# Replacements in a nanobody against an OmpR/PhoB-type domain-containing protein

The target was a bacterial OmpR/PhoB-type domain-containing protein.

Target sequence: MTKQEIKLLKYFVENEGRVIPRSELLEKIWGLPGHINTRAPDQFIRRLRKTFEPDPAQPKYFLTIRDAGYRFVSDTETS

Starting nanobody, numbered sequentially rather than by an antibody scheme: EVQLVESGGGVVQPGGSLRLSCVASRISSSTPMLAWYRQTPGNQRDWLATILIFGIASYADSVKGRFTVSRDNAKNTVYLQMNSLRPEDTALYYCRDKRRNYWGQGTLVTVSS

A model of the two together, with the target as the first chain:
């Protein structure tokens, strides 16, 4: 994994259960203004799913929350 | 055949410490996401901690600050260090490969009061 992918993974785990907006990911991980039109967060999430998900097409741990952002959970019932 | 084997369980007094091991003995590929669970009779398995690659870990609130998960990739082993044990920590402890959805057979921890 790249240095940037590791930074993203750590951020998700530190914020487990919280829905993280794409704008926040851009600022915290890429140091970019949160309104920048880029697919970088989405591409990195896809790479995380490929590494960790049993089926990346049906993610259980790295979830998309429509119109809100992304969420990491370690288990189906994690706090 | 079982590919995950837990060990290190036993009897310990309240306030004591115990370290569990989970060995992945038949892994042809990496195990990027492993988790520890525990179960008491008549209850569901409770998630305790997850460890990912590079030692990145997440913990349930009930064990945060008392339990630490770590890994030794050279040995294909994950550890659960349990400190400040309480009688309510008495349970059968399991490890799980979260990507392959494979469970070990468990190791018993008894905290006698």
């Amino acid at each position: 994994m790249t240095k940037q992918e590791i930074k993203l993974l750590k951020y998700f785990v530190e914020n487990e259960g919280r829905v993280i907006p794409r704008s926040e990911l851009l600022e915290k991980i890429w140091g970019l203004p949160g309104h920048i039109n880029t697919r970088a967060p989405d591409q990195f999430i896809r790479r995380l799913r490929k590494t960790f998900e049993p089926d990346p097409a049906q993610p259980k741990y790295f979830l998309t929350i429509r119109d809100a952002g992304y969420r990491f959970v370690s288990d189906t019932e994690t706090s | 055949e079982v590919q995950l084997v837990e060990s290190g369980g036993g009897v310990v007094q309240p306030g004591g410490s115990l370290r569990l091991s989970c060995v992945a003995s038949r892994i042809s590929s990496s195990t990027p996401m492993l988790a520890w669970y525990r179960q008491t009779p008549g209850n569901q398995r409770d998630w305790l901690a997850t460890i990912l690659i590079f030692g990145i870990a997440s913990y349930a609130d009930s064990v945060k600050g008392r339990f630490t998960v770590s890994r030794d990739n050279a040995k294909n082993t994950v550890y659960l260090q349990m400190n400040s044990l309480r009688p309510e920590d008495t349970a059968l402890y399991y490890c799980r490969d979260k990507r392959r959805n494979y469970w070990g057979q468990g190791t018993l921890v008894t905290v006698s009061s």

All structures and binding effects here were model predictions, and experiments might show something different.

## Candidate 1: Thr50Lys, Leu52Glu and Phe54Gly

Together, the CDR2 replacements Thr50Lys, Leu52Glu and Phe54Gly were predicted to diminish binding sharply. In the starting nanobody, Thr50 had rested against target Ser74, Leu52 against target Leu9 and Phe52, and Phe54 against target Met1 and Ile6.

The candidate could not be placed reliably on the target. Putting a carboxylate beside hydrophobic residues while deleting a ring was plausibly costly, although no replacement was tested alone. The starting design remained the parent sequence.

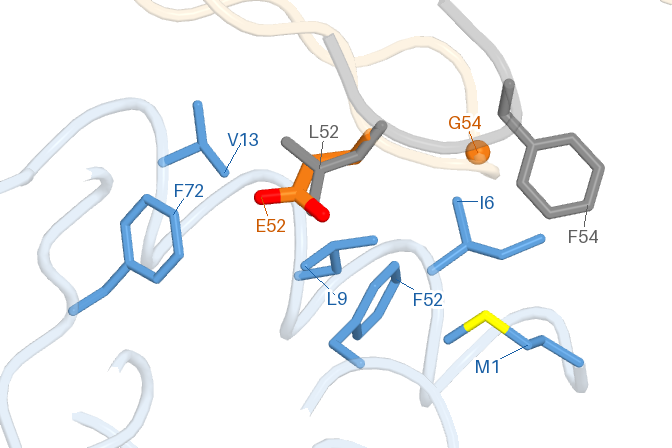
Leu52Glu and Phe54Gly are overlaid on the parent pose near target Met1, Ile6, Leu9 and Phe52, with old side chains gray, new ones orange and target residues blue. These views use one predicted model apiece and draw its polar contacts as dashes; the text follows the consensus of the predictions, so the two can differ.

## Candidate 2: Ser58Thr and Arg99Lys

Ser58Thr in CDR2 and Arg99Lys in CDR3 had a positive predicted effect. Thr58 kept serine's hydrogen bond to target Glu16 and, with its extra methyl group, added packing against Val13 and Glu16. Lys99 preserved arginine's contacts with target Phe52 and the Lys50 backbone, while also touching Thr51 and hydrogen bonding to its backbone.

Either conservative change could have improved the fit, and both entered the parent sequence.

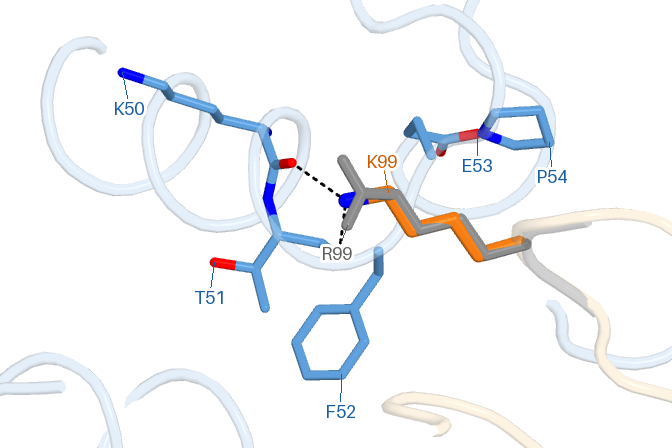
Arg99Lys is shown beside target residues Lys50 through Pro54.

## Candidate 3: Pro32Tyr and Phe54Thr

For Pro32Tyr in CDR1 with Phe54Thr in CDR2, the predicted effect was strongly negative. Tyr32 retained proline's contact with target Phe52 and reached Thr51, but Thr54 only grazed the target's Met1, Ile6 and Leu9. Binder Ile53 also lost its packing on target Met1, as did binder Thr58 on target Glu16.

Threonine may have been too small and polar to cover the patch beneath the old ring, though losing proline's rigidity could also have mattered. Neither replacement was kept.

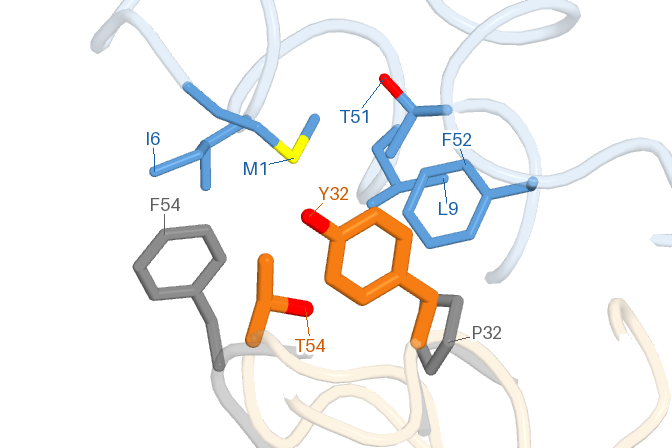
Pro32Tyr and Phe54Thr appear with target Met1, Ile6, Leu9, Thr51 and Phe52.

## Candidate 4: Leu52Tyr, Phe54Tyr and Arg96Thr

Combining Leu52Tyr and Phe54Tyr in CDR2 with Arg96Thr in CDR3 was predicted to diminish binding. Binder Tyr52 stayed on target Phe52 but traded Leu9 for Phe72, while Tyr54 kept target Ile6 and lost Met1. Thr96 offered no lasting contact in place of arginine's salt bridge to target Glu77.

Binder Lys99 gained target Glu53, but binder Met33 and Thr50 both lost packing, suggesting a disturbed fit. The parent sequence stayed unchanged.

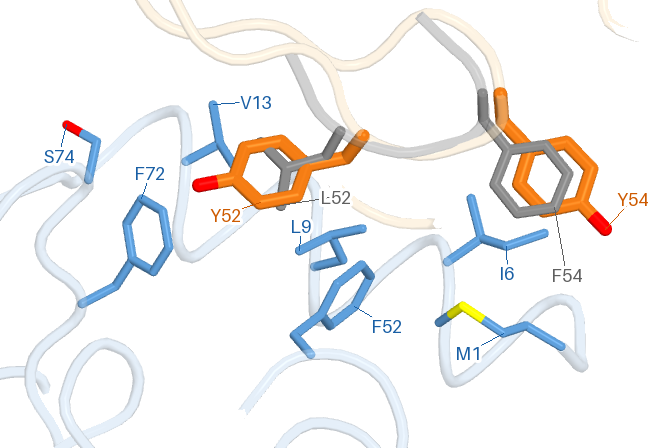
Leu52Tyr and Phe54Tyr are drawn near target Met1, Ile6, Leu9, Phe52 and Phe72.

## Candidate 5: Phe54Tyr

On its own, Phe54Tyr had an essentially neutral predicted effect. Tyrosine covered target Met1 and Ile6 as phenylalanine had, so this site apparently accepted either ring. That pointed to Leu52Tyr, Arg96Thr or the combination as the previous candidate's problem. The parent sequence retained Phe54.

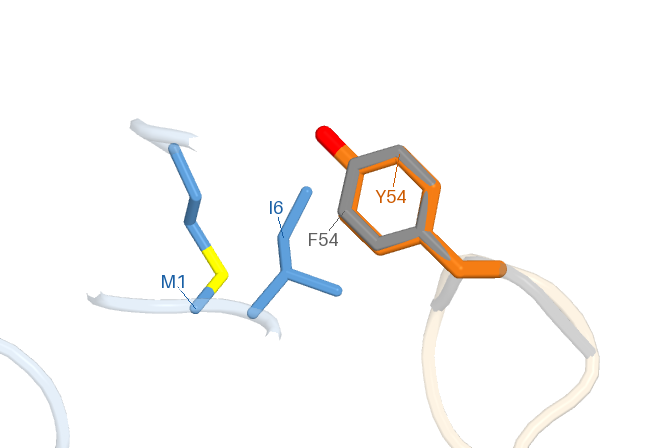
Phe54Tyr is shown next to target Met1 and Ile6.

## Candidate 6: Met33Val and Leu52Ile

Met33Val in CDR1 plus Leu52Ile in CDR2 was predicted to diminish binding greatly. The parent's Met33 had reached target Phe52, Tyr61, Phe72 and Ser74, and its Leu52 had met target Leu9 and Phe52.

No dependable bound arrangement emerged, and the pair was dropped. Both new residues were hydrophobic but branched close to the backbone, suggesting that reach and shape mattered as well as greasiness.

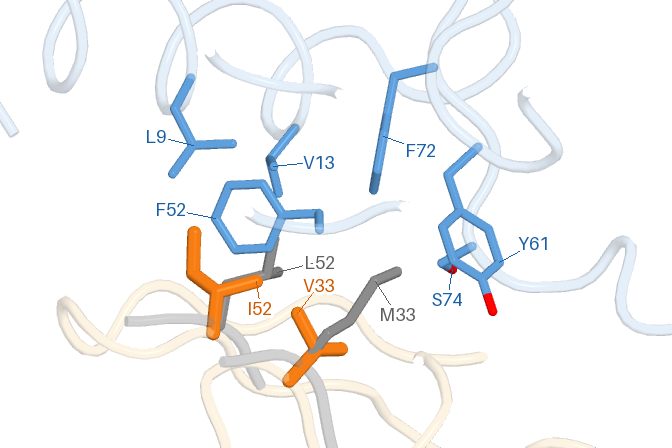
Met33Val and Leu52Ile are superimposed on the parent pose near target Leu9, Phe52, Tyr61 and Phe72.

## Candidate 7: Met33Asn, Thr50His and Ile53Leu

The predicted effect of Met33Asn in CDR1 with Thr50His and Ile53Leu in CDR2 was strongly negative. The modelled complex was too uncertain to assign new contacts.

Short, polar asparagine was probably a poor substitute for methionine among the target's aromatic rings, and histidine may have crowded target Ser74. The role of binder position 53, previously against target Met1 and Phe52, could not be separated out. The set was not carried forward.

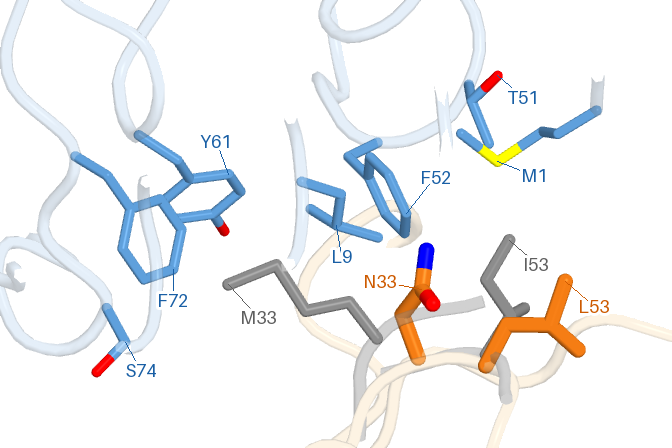
Met33Asn and Ile53Leu are laid onto the parent pose beside target Met1, Phe52, Tyr61 and Phe72.

## Candidate 8: Ile53Leu

Ile53Leu alone was predicted to boost binding. Leucine gave up isoleucine's contact with target Met1 but stayed on Phe52, and binder Lys99 gained a hydrogen bond to the target's Glu53 backbone.

Moving the side-chain branch may have let the loops settle better. Leu53 joined the parent sequence, showing how a useful replacement could be hidden within an unfavorable combination.

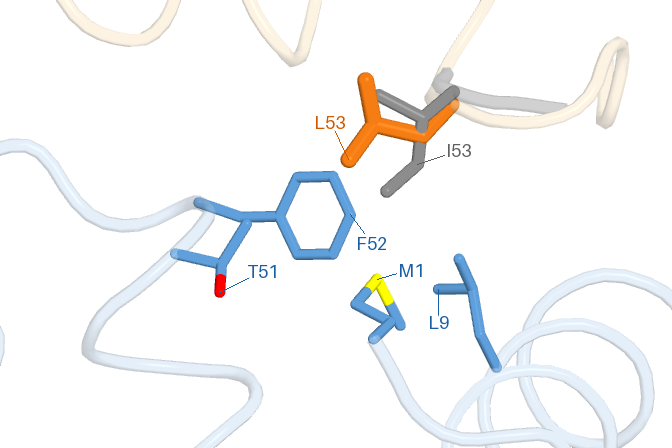
Ile53Leu appears with target Met1, Leu9, Thr51 and Phe52.

## Candidate 9: Lys98Phe

Lys98Phe in CDR3 had a large negative predicted effect. Lysine had packed against target Tyr61, bonded to it through the binder backbone, and hydrogen bonded to the target's Ser74 backbone. Phenylalanine touched both residues but made neither bond, and binder Lys99 lost its bond to target Glu53.

Aromatic packing apparently could not make up for those polar interactions, so Lys98 stayed.

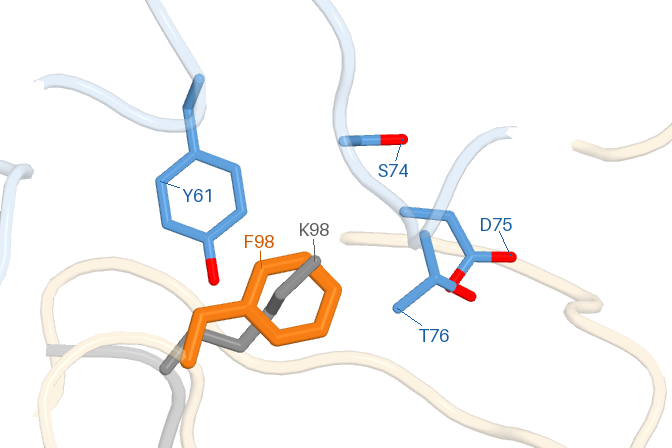
Lys98Phe is shown with target Tyr61, Ser74, Asp75 and Thr76.

## Candidate 10: Lys98Gln

Lys98Gln left predicted binding about the same. Glutamine reproduced lysine's packing and hydrogen bond with target Tyr61, along with the bond to the Ser74 backbone. This suggested that the position needed a flexible hydrogen bond donor more than a positive charge. The parent sequence was retained.

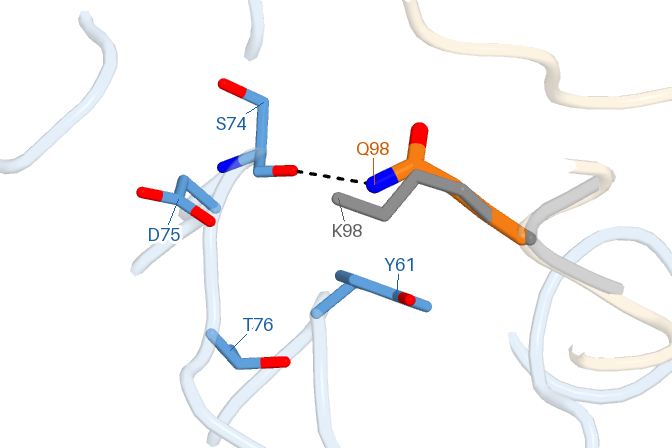
Lys98Gln is drawn beside target Tyr61 and Ser74 through Thr76.

## Candidate 11: Phe54Tyr, Arg96Tyr and Lys98Gln

Phe54Tyr in CDR2, joined by Arg96Tyr and Lys98Gln in CDR3, was predicted to boost binding. Tyr54 kept the ring's packing and added a hydrogen bond to the target's Met1 backbone. Arg96 had only brushed target Thr78 in this parent, whereas Tyr96 lay against target Glu77. Gln98 kept lysine's contacts except the hydrogen bond to target Tyr61.

In the binder framework, Tyr37 gained packing on target Glu77, and the Arg45 and Trp47 backbones bonded to target Thr78. Binder Met33 and Thr50 meanwhile lost their packing on target Ser74.

Since the other two replacements had been neutral individually, Arg96Tyr was the likeliest contributor, perhaps by securing the target's C-terminal tail, though a joint effect remained possible. All three entered the parent sequence.

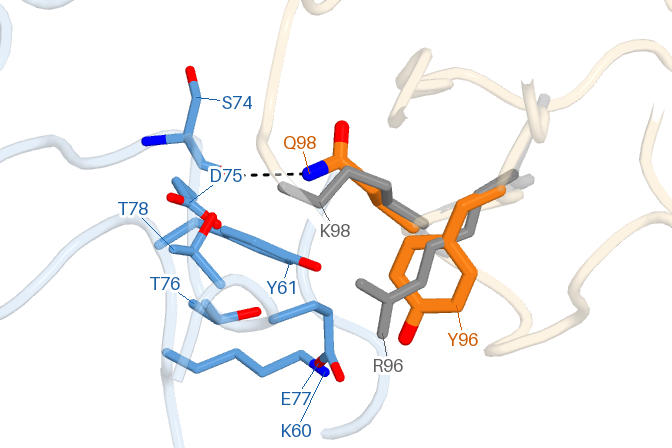
Lys98Gln and Arg96Tyr appear with target Lys60, Tyr61 and Ser74 through Thr78.

## Candidate 12: Tyr96Arg and Gln98Leu

The CDR3 pair Tyr96Arg and Gln98Leu had a negative predicted effect. Arg96 scarcely reached target Glu77, and binder Tyr37 and Arg45 lost their recent gains on the tail. Leu98 packed and made a backbone hydrogen bond with target Tyr61, but lacked glutamine's bond to Ser74.

New contacts elsewhere, including a bond from binder Thr50 to target Ser74, evidently did not compensate. Both replacements were discarded.

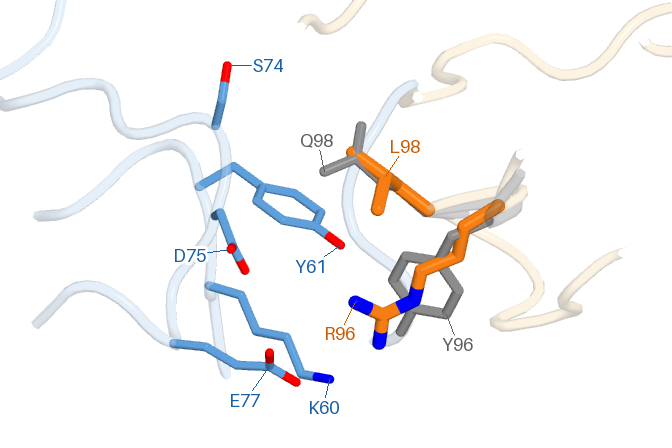
Gln98Leu and Tyr96Arg are shown near target Tyr61, Ser74 and Glu77.

## Candidate 13: Thr58Tyr

Thr58Tyr in CDR2 was predicted to diminish binding severely. Threonine had fitted against target Val13 while hydrogen bonding to Glu16, and the tyrosine variant had no trustworthy placement. Because serine and threonine had both been accommodated, the ring was probably too bulky. The parent sequence kept Thr58.

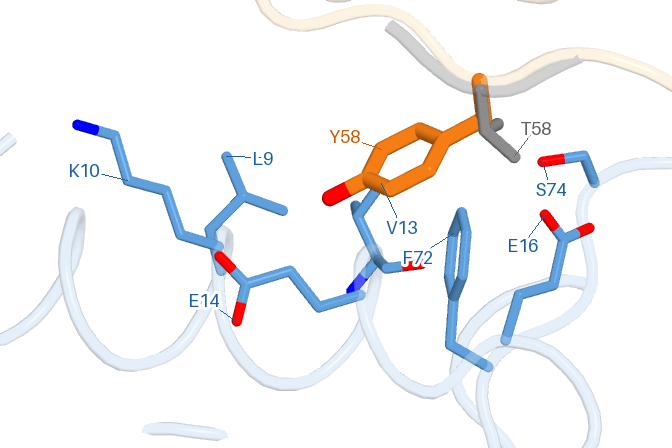
Thr58Tyr is overlaid on the parent pose near target Val13, Glu14, Glu16 and Phe72.

## Candidate 14: Leu52Phe, Tyr54Met and Lys99Ile

With Leu52Phe and Tyr54Met in CDR2 and Lys99Ile in CDR3, the predicted effect was strongly negative, and no convincing complex was obtained.

Lys99 had hydrogen bonded to the backbone of target Lys50, Thr51 and Glu53, which an isoleucine side chain could not do. Extra bulk against target Phe52, or losing the ring over target Met1 and Ile6, might also have contributed. None was adopted.

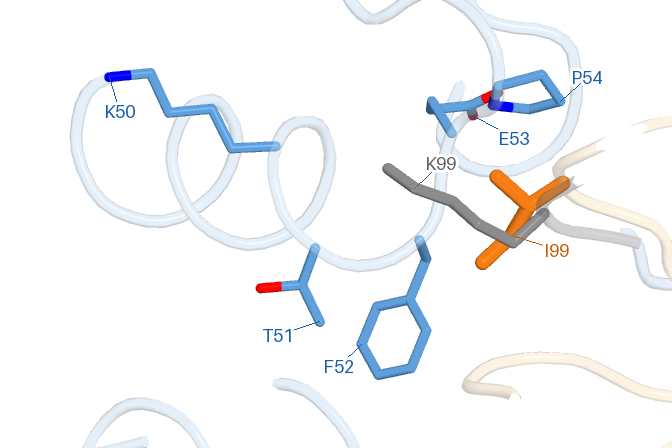
Lys99Ile is placed on the parent pose alongside target Lys50 through Pro54.

## Candidate 15: Thr50Asn, Tyr54Arg and Tyr96Arg

Thr50Asn and Tyr54Arg in CDR2, together with Tyr96Arg in CDR3, were predicted to diminish binding greatly. Thr50 had only skimmed target Ser74, while Tyr54 had covered target Met1 and Ile6, and Tyr96 target Glu77.

The new contacts could not be established. A charge on the hydrophobic patch and a looser hold on the tail were both plausible causes. The parent sequence stood.

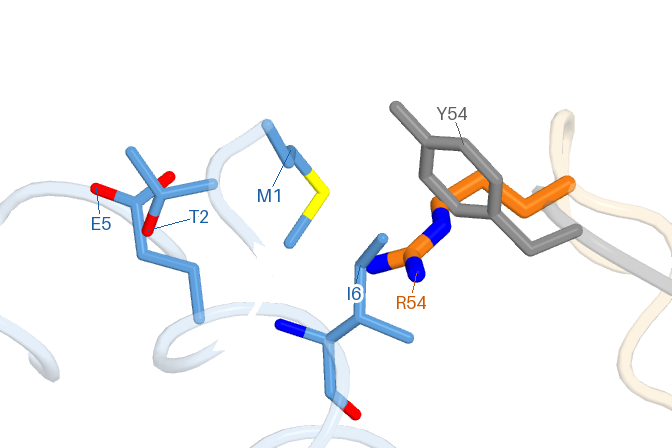
Tyr54Arg is superimposed on the parent pose near target Met1, Thr2, Glu5 and Ile6.

## Candidate 16: Met33Val and Gln98Leu

Met33Val in CDR1 and Gln98Leu in CDR3 had a large negative predicted effect. The nanobody adopted a different pose: Val33 met target Val13 instead of Phe52, Tyr61 and Phe72, while Leu98 met target Leu9, Lys10 and Val13 instead of Tyr61 and Ser74.

Losing methionine's reach and glutamine's hydrogen bond together may have destabilized the original orientation. Neither replacement was retained.

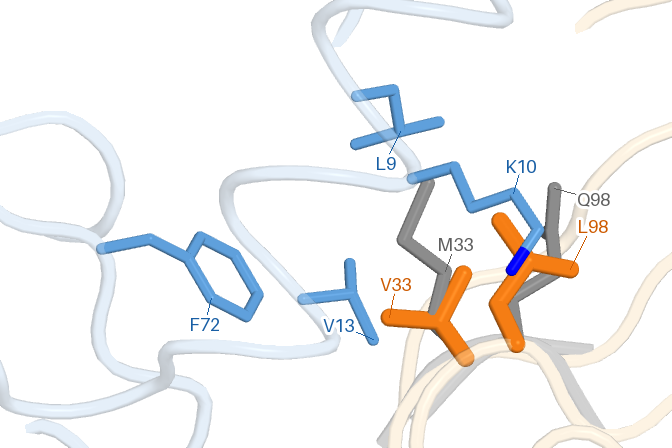
Gln98Leu and Met33Val are shown near target Leu9, Lys10, Val13 and Phe72, with the old binder laid onto the new pose.

## The final design and what the predictions favored

Candidate 11 was the best overall, with predicted binding far better than at the start. It carried Ile53Leu, Phe54Tyr, Ser58Thr, Arg96Tyr, Lys98Gln and Arg99Lys.

Final sequence: EVQLVESGGGVVQPGGSLRLSCVASRISSSTPMLAWYRQTPGNQRDWLATILLYGIATYADSVKGRFTVSRDNAKNTVYLQMNSLRPEDTALYYCYDQKRNYWGQGTLVTVSS

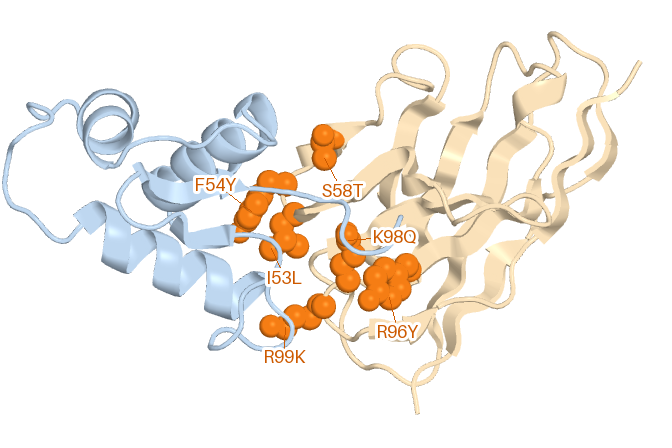
The whole final complex is shown with the target pale blue, the binder pale orange and the side chains that differ from the start as orange spheres.

The predictions favored a closely fitted hydrophobic center. Binder Met33 reached among target Phe52, Tyr61 and Phe72, with binder Pro32, Leu52 and Leu53 also gathered around Phe52. Target Met1 and Ile6 suited phenylalanine or tyrosine at binder position 54, while binder Ile56 covered target Leu9, Lys10 and Val13.

Around that center, the preferred binder had a small hydroxyl residue at 58 for target Glu16, glutamine or lysine at 98 for the target's Ser74 backbone, and lysine at 99 for the backbone around target Thr51. Tyrosine at 96, supported by framework residues including Tyr37, Arg45 and Trp47, engaged the target's tail.

The clearest things to avoid were tyrosine at binder position 58 and phenylalanine at 98, each tested alone. Combined replacements argued more tentatively against shortening Met33, reshaping or charging Leu52, removing the ring at 54, or putting nonpolar side chains at 98 and 99.